# Shaping a nanobody for a plant Gnk2-homologous domain

The target is a Gnk2-homologous domain of cysteine-rich repeat secretory protein 55 from Arabidopsis thaliana. The site spans several strands and adjoining loops, including the start of the chain.

Target sequence: DSIWQLCNTNSNISASSQVSKNIDSLLATLVSKTPSKGFKTTTSSSYNNKEKVYGLAQCRGDISNTDCSTCIQDAAKKIREVCQNQSDSRILYDFCFLRYSQENF

Starting nanobody sequence: QLQLVETGGGLVKPGGSLRLSCVVSGFTVSFHAMAWVRQAPGKELEWVSSIVALLGVTYYEDSVKGRFTISTDNAKNTLYLQMSSLKPEDTAVYYCARLRNRGGVPYFDHWGQGTQVTVSS

This is the structural model for those sequences.
């Protein structure tokens, strides 16, 4: 695949932070829920709506649910490998796009 | 069938402006990295600018920074290059191209036919 990513270096977080844990929860939701419609937005937060993160995943409209699922799984893994200490990150594959941020977008 | 069609070139005096357009069919511009590449007479191809619309990033070759602006219109599936403060050394055929990044190695896999920009007094 052709892969492009952006890790916003002004959004640094610790890998052990609650925001980082909320990103992982958000990514799990995007992986599970995106393939059925090819698009999903979601949020993840701690109790009392703290440390909130926003996420979006989008597949190309001309691919199967299986290809969408594979792409989002790979993108979620890769974005945490390359942007693990950022809370504002984006990644683009041939078949899908994935983004999360602490700011609503 | 993928097509990239450039328009908007022409003859302009130094200091002038032009907007180049690249209408794309067969793929969605915002889902790919797109670029403008130019070739002056007798010279090698020179990358000018790139955009990855979904990432929200643009890149420019040093000699055009502050003078050229790359953008997309997703509703029209069109890539633009707004050129201002044009200089004679900007004279070239300008190509629209799709840029790939496989394993960290960039390359262009689809090209338009080009549009001529001539800057002379």
């Amino acid at each position: 695949d052709s892969i492009w990513q952006l890790c916003n270096t002004n959004s640094n977080i610790s890998a052990s932070s609650q925001v980082s844990k909320n990103i992982d929860s958000l990514l799990a939701t995007l992986v599970s829920k995106t393939p059925s419609k090819g698009f999903k937005t979601t949020t993840s937060s701690s109790y009392n709506n703290k440390e909130k993160v926003y996420g979006l995943a989008q597949c190309r409209g001309d691919i199967s649910n299986t290809d969408c699922s594979t792409c989002i799984q790979d993108a979620a893994k890769k974005i945490r490998e390359v942007c693990q200490n950022q809370s504002d990150s984006r990644i683009l594959y041939d078949f899908c796009f994935l983004r999360y941020s602490q700011e609503n977008f | 069938q993928l097509q990239l069609v450039e328009t908007g070139g022409g003859l302009v005096k130094p200091g002038g402006s032009l907007r180049l357009s690249c209408v794309v069919s067969g793929f969605t511009v915002s889902f790919h990295a797109m670029a403008w590449v130019r070739q002056a007479p007798g010279k090698e191809l020179e990358w000018v600018s790139s955009i990855v619309a979904l990432l929200g990033v643009t890149y420019y070759e040093d000699s055009v920074k502050g003078r050229f602006t790359i953008s997309t219109d997703n509703a029209k599936n069109t890539l633009y290059l707004q050129m201002s403060s044009l200089k004679p050394e900007d004279t070239a055929v300008y190509y629209c191209a799709r840029l790939r990044n496989r394993g960290g190695v960039p390359y262009f896999d689809h090209w338009g036919q080009g549009t001529q920009v001539t800057v002379s007094s």

Numbering is sequential along each chain, with no antibody scheme applied. All structures and outcomes here are computed predictions, untested in the laboratory.

In the starting complex, target W4 is surrounded by binder A33, V52, L55, L99 and N101, drawn from the recognition loops CDR1, CDR2 and CDR3. Binder F31 and L54 meet a patch that includes target L92 and F97. Each mutant is built on and compared with the best design so far, called the working design.

## F to G at position 31, R to K at position 100

Problem: What happens when CDR1 loses a ring and CDR3 swaps one positive residue for another?

Solution: F to G at position 31 with R to K at position 100 ranks far worse. Binder F31 rests against target Q58, R60, L92, C96 and F97, while binder R100 touches target S2 and forms a salt bridge with D94. The mutant cannot be placed reliably. Losing the ring is a plausible cause, but the two effects are not separated.

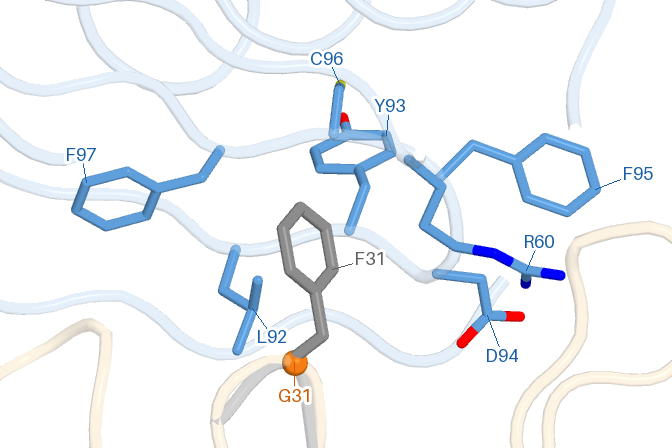
F to G at position 31, overlaid on the earlier pose, with the old side chain gray, the new residue orange and target residues including R60, L92 and F97 blue. In every panel, a dashed line is a polar contact in that particular model; some don't hold up in repeat predictions, and the text doesn't count them.

## V to I at position 52

Problem: How does one extra carbon fare in CDR2?

Solution: V to I at position 52 ranks better and joins the working design. Both residues lie against target W4. Isoleucine keeps valine's branching and reaches a little farther, so it may fill the space beside the ring more completely.

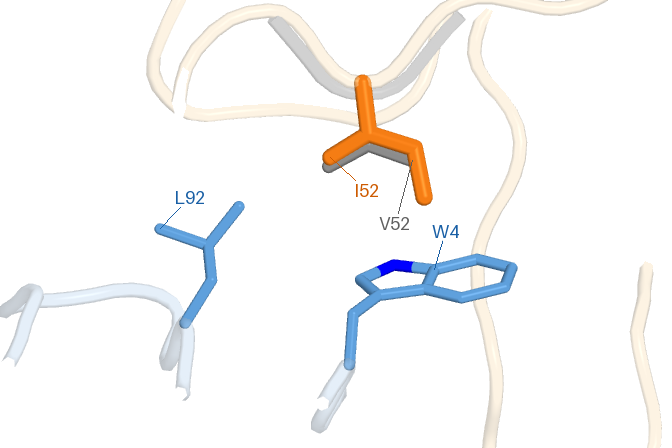
V to I at position 52, beside target W4 and L92.

## L to H at position 54

Problem: Can a polar ring replace this CDR2 leucine?

Solution: With L to H at position 54, the mutant ranks far worse. Leucine touches target F97; histidine keeps that contact and adds target L92, but binder V57 loses target L6. A polar ring may suit this oily patch poorly and shift the loop.

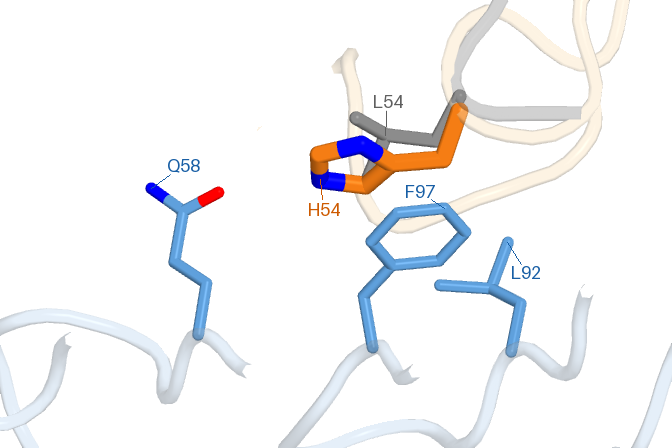
L to H at position 54, near target Q58, L92 and F97.

## L to W at position 54

Problem: What about a larger, more hydrophobic ring?

Solution: L to W at position 54 also ranks far worse. Leucine's contact with target F97 gives way to an uncertain placement of the nanobody, suggesting that tryptophan is too bulky here.

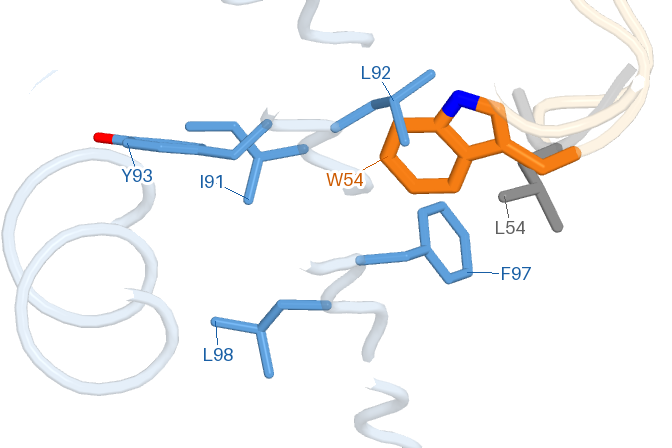
L to W at position 54, overlaid on the earlier pose near target L92, Y93 and F97.

## L to V at position 54, N to S at position 101

Problem: What follows from shortening side chains in both CDR2 and CDR3?

Solution: L to V at position 54 plus N to S at position 101 ranks far worse, leaving no dependable pose. Binder L54 reaches target F97, while binder N101 hydrogen-bonds to target S2 and I3 and leans on W4. Either shorter residue might fall short of its partners.

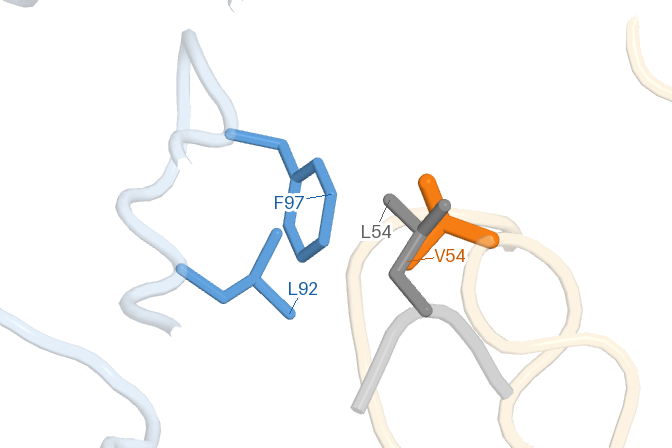
L to V at position 54, beside target L92 and F97.

## A to W at position 33

Problem: How does a large aromatic compare with alanine in CDR1?

Solution: A to W at position 33 ranks far worse. Alanine's methyl group sits directly against target W4, and the mutant has no clear docking position. There is probably no room for a second tryptophan.

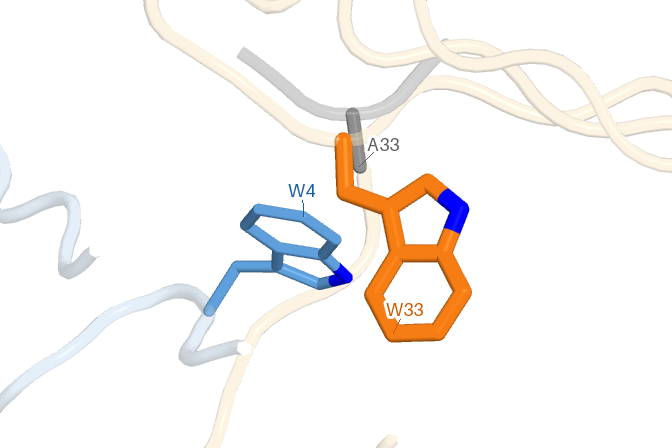
A to W at position 33, beside target W4.

## A to D at position 53, P to V at position 106

Problem: What comes of adding a charge to CDR2 while replacing a CDR3 proline?

Solution: Together, A to D at position 53 and P to V at position 106 rank better, and both are carried forward. Position 53 makes no consistent target contact before or after. Valine at 106 reaches target W4, which proline does not steadily touch. That added packing could explain the gain, though neither mutation is tested alone.

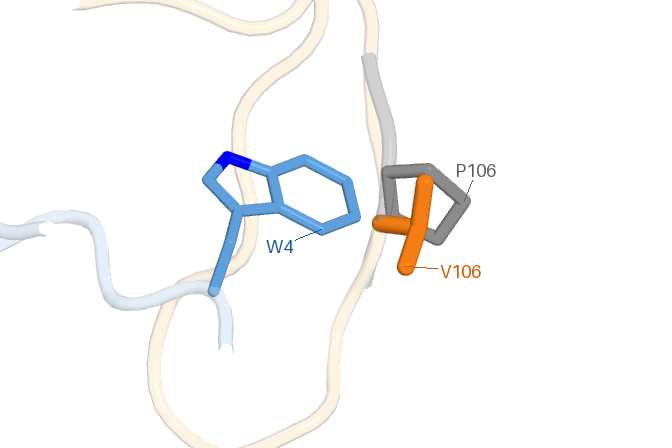
P to V at position 106, beside target W4.

## A to L at position 33

Problem: Does a medium-sized hydrophobic residue suit position 33?

Solution: The mutant with A to L at position 33 ranks far worse. Alanine fits against target W4, whereas leucine, like tryptophan, leaves the pose unresolved. Both results point to a tight space.

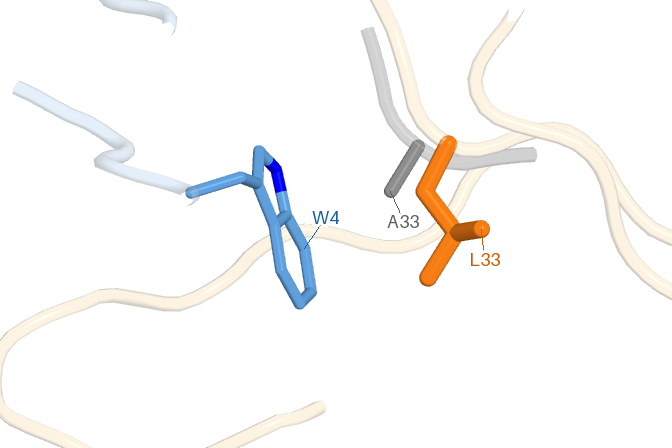
A to L at position 33, beside target W4.

## F to N at position 31

Problem: Can an amide stand in for the CDR1 phenyl ring?

Solution: F to N at position 31 ranks far worse. In the working design, the ring now contacts target Q58, R60, L92, F95 and C96. Asparagine yields no trustworthy pose, probably because a small polar group cannot cover that surface.

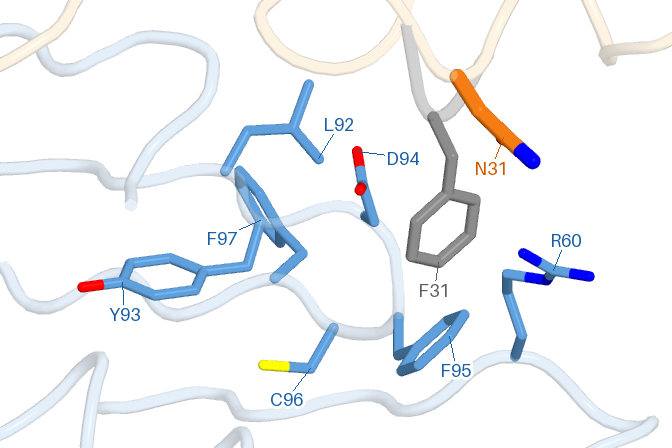
F to N at position 31, near target R60, L92, F95 and C96.

## L to Y at position 55

Problem: What does an aromatic residue do at this CDR2 position?

Solution: L to Y at position 55 ranks far worse. Leucine nestles against target W4, Q5 and R90, with a backbone hydrogen bond to R90. The tyrosine complex is uncertain, and its long, flat side chain may not fit the same space.

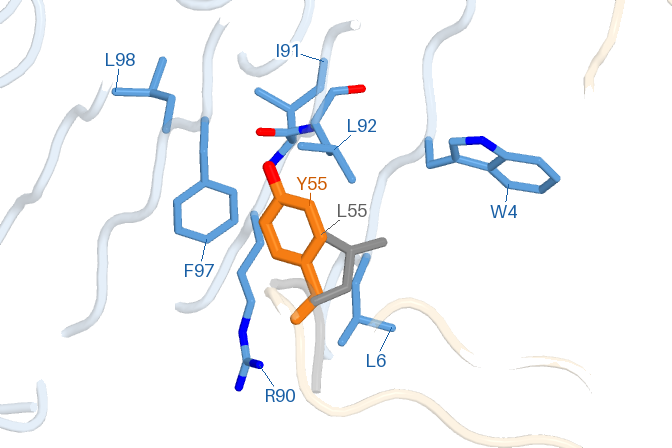
L to Y at position 55, overlaid on the earlier pose near target W4, L6 and R90.

## I to W at position 52

Problem: How does position 52 respond to further enlargement?

Solution: With I to W at position 52, the design ranks far worse. Isoleucine presses on target W4, but tryptophan gives no settled arrangement. The space apparently accepts one more carbon than valine supplies, yet not a double ring.

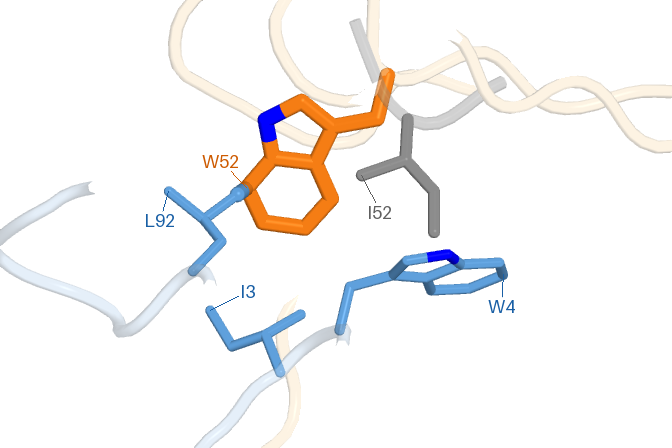
I to W at position 52, near target I3, W4 and L92.

## F to L at position 31

Problem: Can a nonaromatic hydrophobic residue serve at position 31?

Solution: F to L at position 31 ranks far worse. Phenylalanine spans target Q58, R60, L92, F95 and C96, while the leucine mutant cannot be positioned with confidence. Hydrophobicity alone seems insufficient without the ring's broad face.

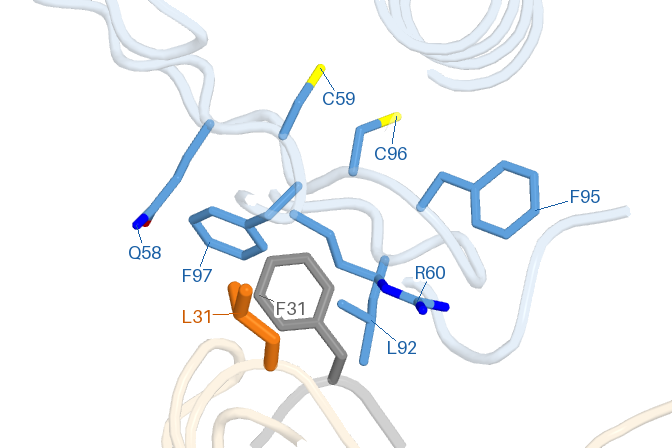
F to L at position 31, near target Q58, R60, L92 and F95.

## L to E at position 54

Problem: How does a negative charge fare at position 54?

Solution: L to E at position 54 ranks far worse. Leucine here touches target L92 and F97, and glutamate leaves the docking in doubt. Burying a carboxylate against nonpolar residues probably sheds water without offering a compensating partner.

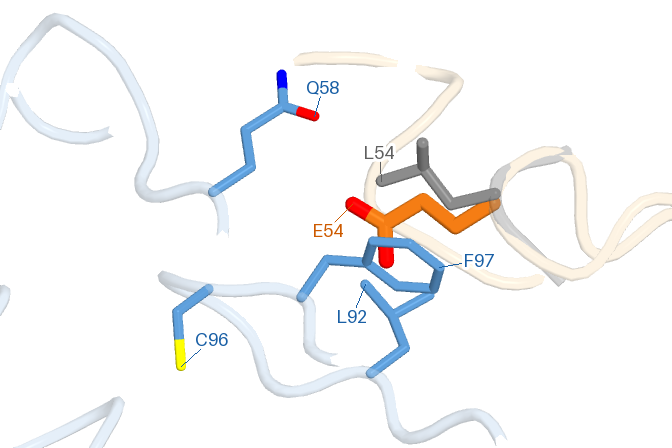
L to E at position 54, overlaid on the earlier pose near target Q58, L92 and F97.

## L to G at position 55

Problem: What happens when position 55 keeps only its backbone?

Solution: The result of L to G at position 55 ranks far worse and lacks a reliable pose. Glycine could in principle keep the backbone hydrogen bond to target R90, but has no side chain to lay against W4, Q5 and R90. Lost packing and a looser loop may both contribute.

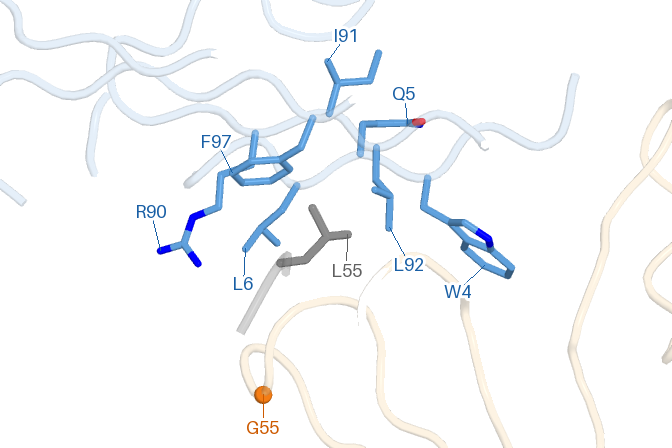
L to G at position 55, overlaid on the earlier pose near target W4, Q5 and R90.

## F to Y at position 31

Problem: What does adding a hydroxyl to the ring do?

Solution: F to Y at position 31 ranks far worse. Phenylalanine's seat among target Q58, R60, L92, F95 and C96 is replaced by an ill-defined complex. The hydroxyl may clash or become buried without a hydrogen-bond partner.

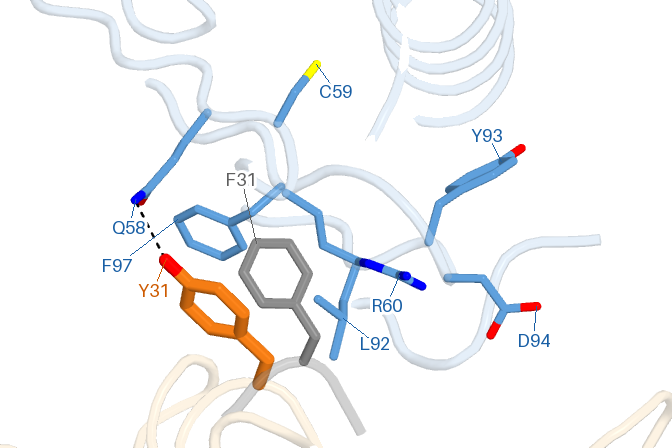
F to Y at position 31, near target Q58, C59, R60 and L92.

## H to Y at position 32, V to W at position 106

Problem: How do larger aromatics in CDR1 and CDR3 fare together?

Solution: H to Y at position 32 with V to W at position 106 ranks far worse. Binder H32 only grazes target L92 and D94, and binder V106 rests on target W4. The mutant has no convincing placement, and crowding at either position could be responsible.

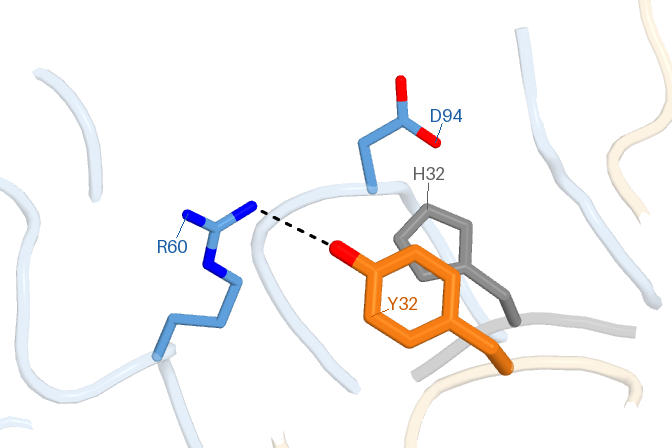
H to Y at position 32, near target R60 and D94.

## H to S at position 32

Problem: What about a small polar residue at position 32?

Solution: H to S at position 32 ranks better and enters the working design. Histidine brushes target L92 and D94, while serine only skims L92. These faint contacts do not explain the improvement.

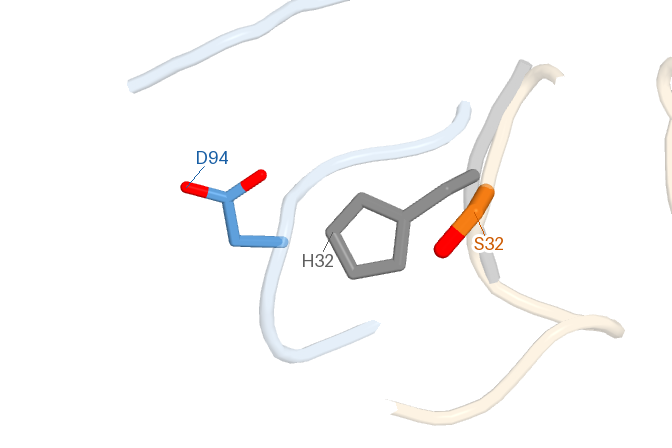
H to S at position 32, near target D94.

## L to E at position 54, alongside S32

Problem: How does glutamate fare now that the binder carries S32?

Solution: Once again, L to E at position 54 ranks far worse. Leucine lies against target F97, and glutamate gives no dependable pose. The repeat supports the inference that this patch disfavors a buried charge.

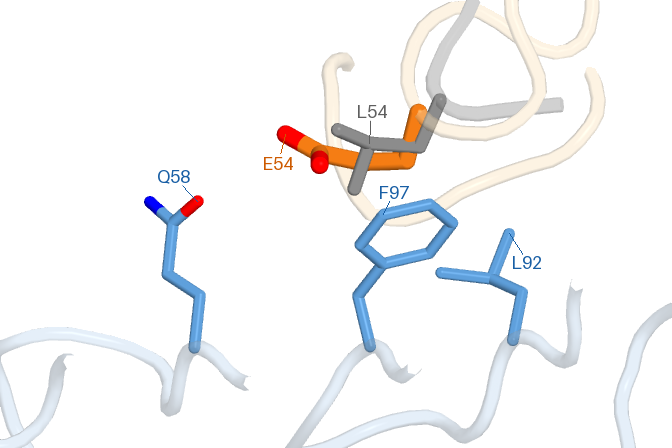
L to E at position 54, near target Q58, L92 and F97.

## N to D at position 101

Problem: Can an acid replace a similarly shaped amide in CDR3?

Solution: N to D at position 101 ranks far worse. Aspartate retains the backbone hydrogen bond to target S2 and the packing against W4, but loses both side-chain and backbone hydrogen bonding to the backbone of target I3. Asparagine's side chain can donate a hydrogen bond and charged aspartate's cannot, which may undo the local pairing.

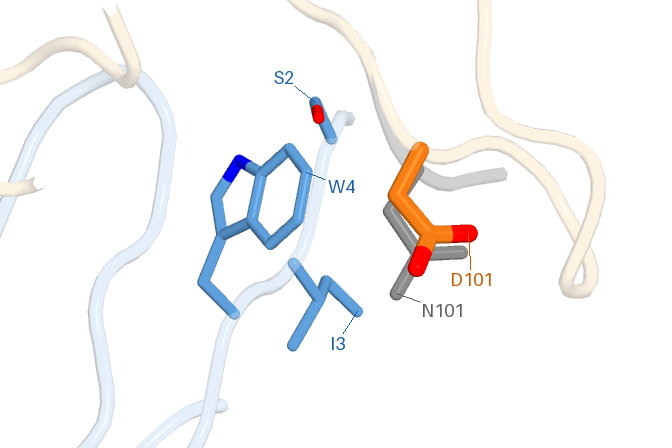
N to D at position 101, beside target S2, I3 and W4.

## The final design

The best design combines V to I at position 52, A to D at position 53, P to V at position 106 and H to S at position 32. It ranks far better than the start, and its interface is predicted with confidence.

Final sequence: QLQLVETGGGLVKPGGSLRLSCVVSGFTVSFSAMAWVRQAPGKELEWVSSIIDLLGVTYYEDSVKGRFTISTDNAKNTLYLQMSSLKPEDTAVYYCARLRNRGGVVYFDHWGQGTQVTVSS

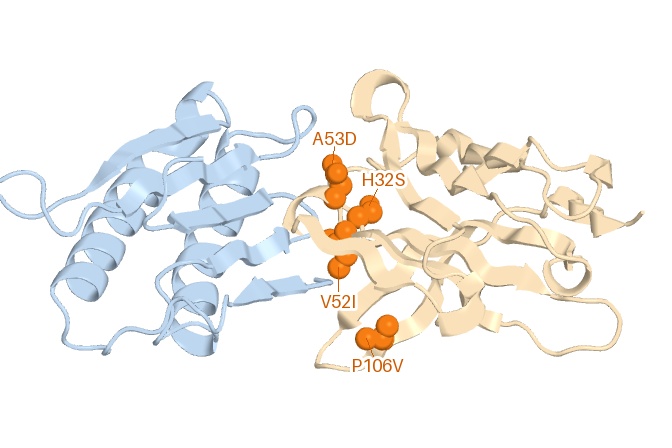
The final complex, with the target pale blue, the binder pale orange and side chains that differ from the start as orange spheres.

## What this target wants from a binder

The predictions favor a snug, mostly hydrophobic enclosure for target W4: small alanine at binder position 33, with medium aliphatic residues at I52, L55 and V106. Binder L99 also meets W4, and V57 meets target L6, though neither is varied.

On the patch around target L92 and F97, they favor phenylalanine at binder position 31 and leucine at 54 over every replacement tried. Among polar contacts, they favor binder N101 for pairing with the backbone of target I3. Binder R100 keeps its salt bridge to target D94, although its contribution is never isolated, and serine is preferred to histidine at peripheral position 32.

The changes to avoid in the binder, by these predictions, are extra bulk at 33, large rings at 52, 54 or 55, glycine at 55, polar or charged residues at 54, and even the close substitutes tyrosine at 31 and aspartate at 101.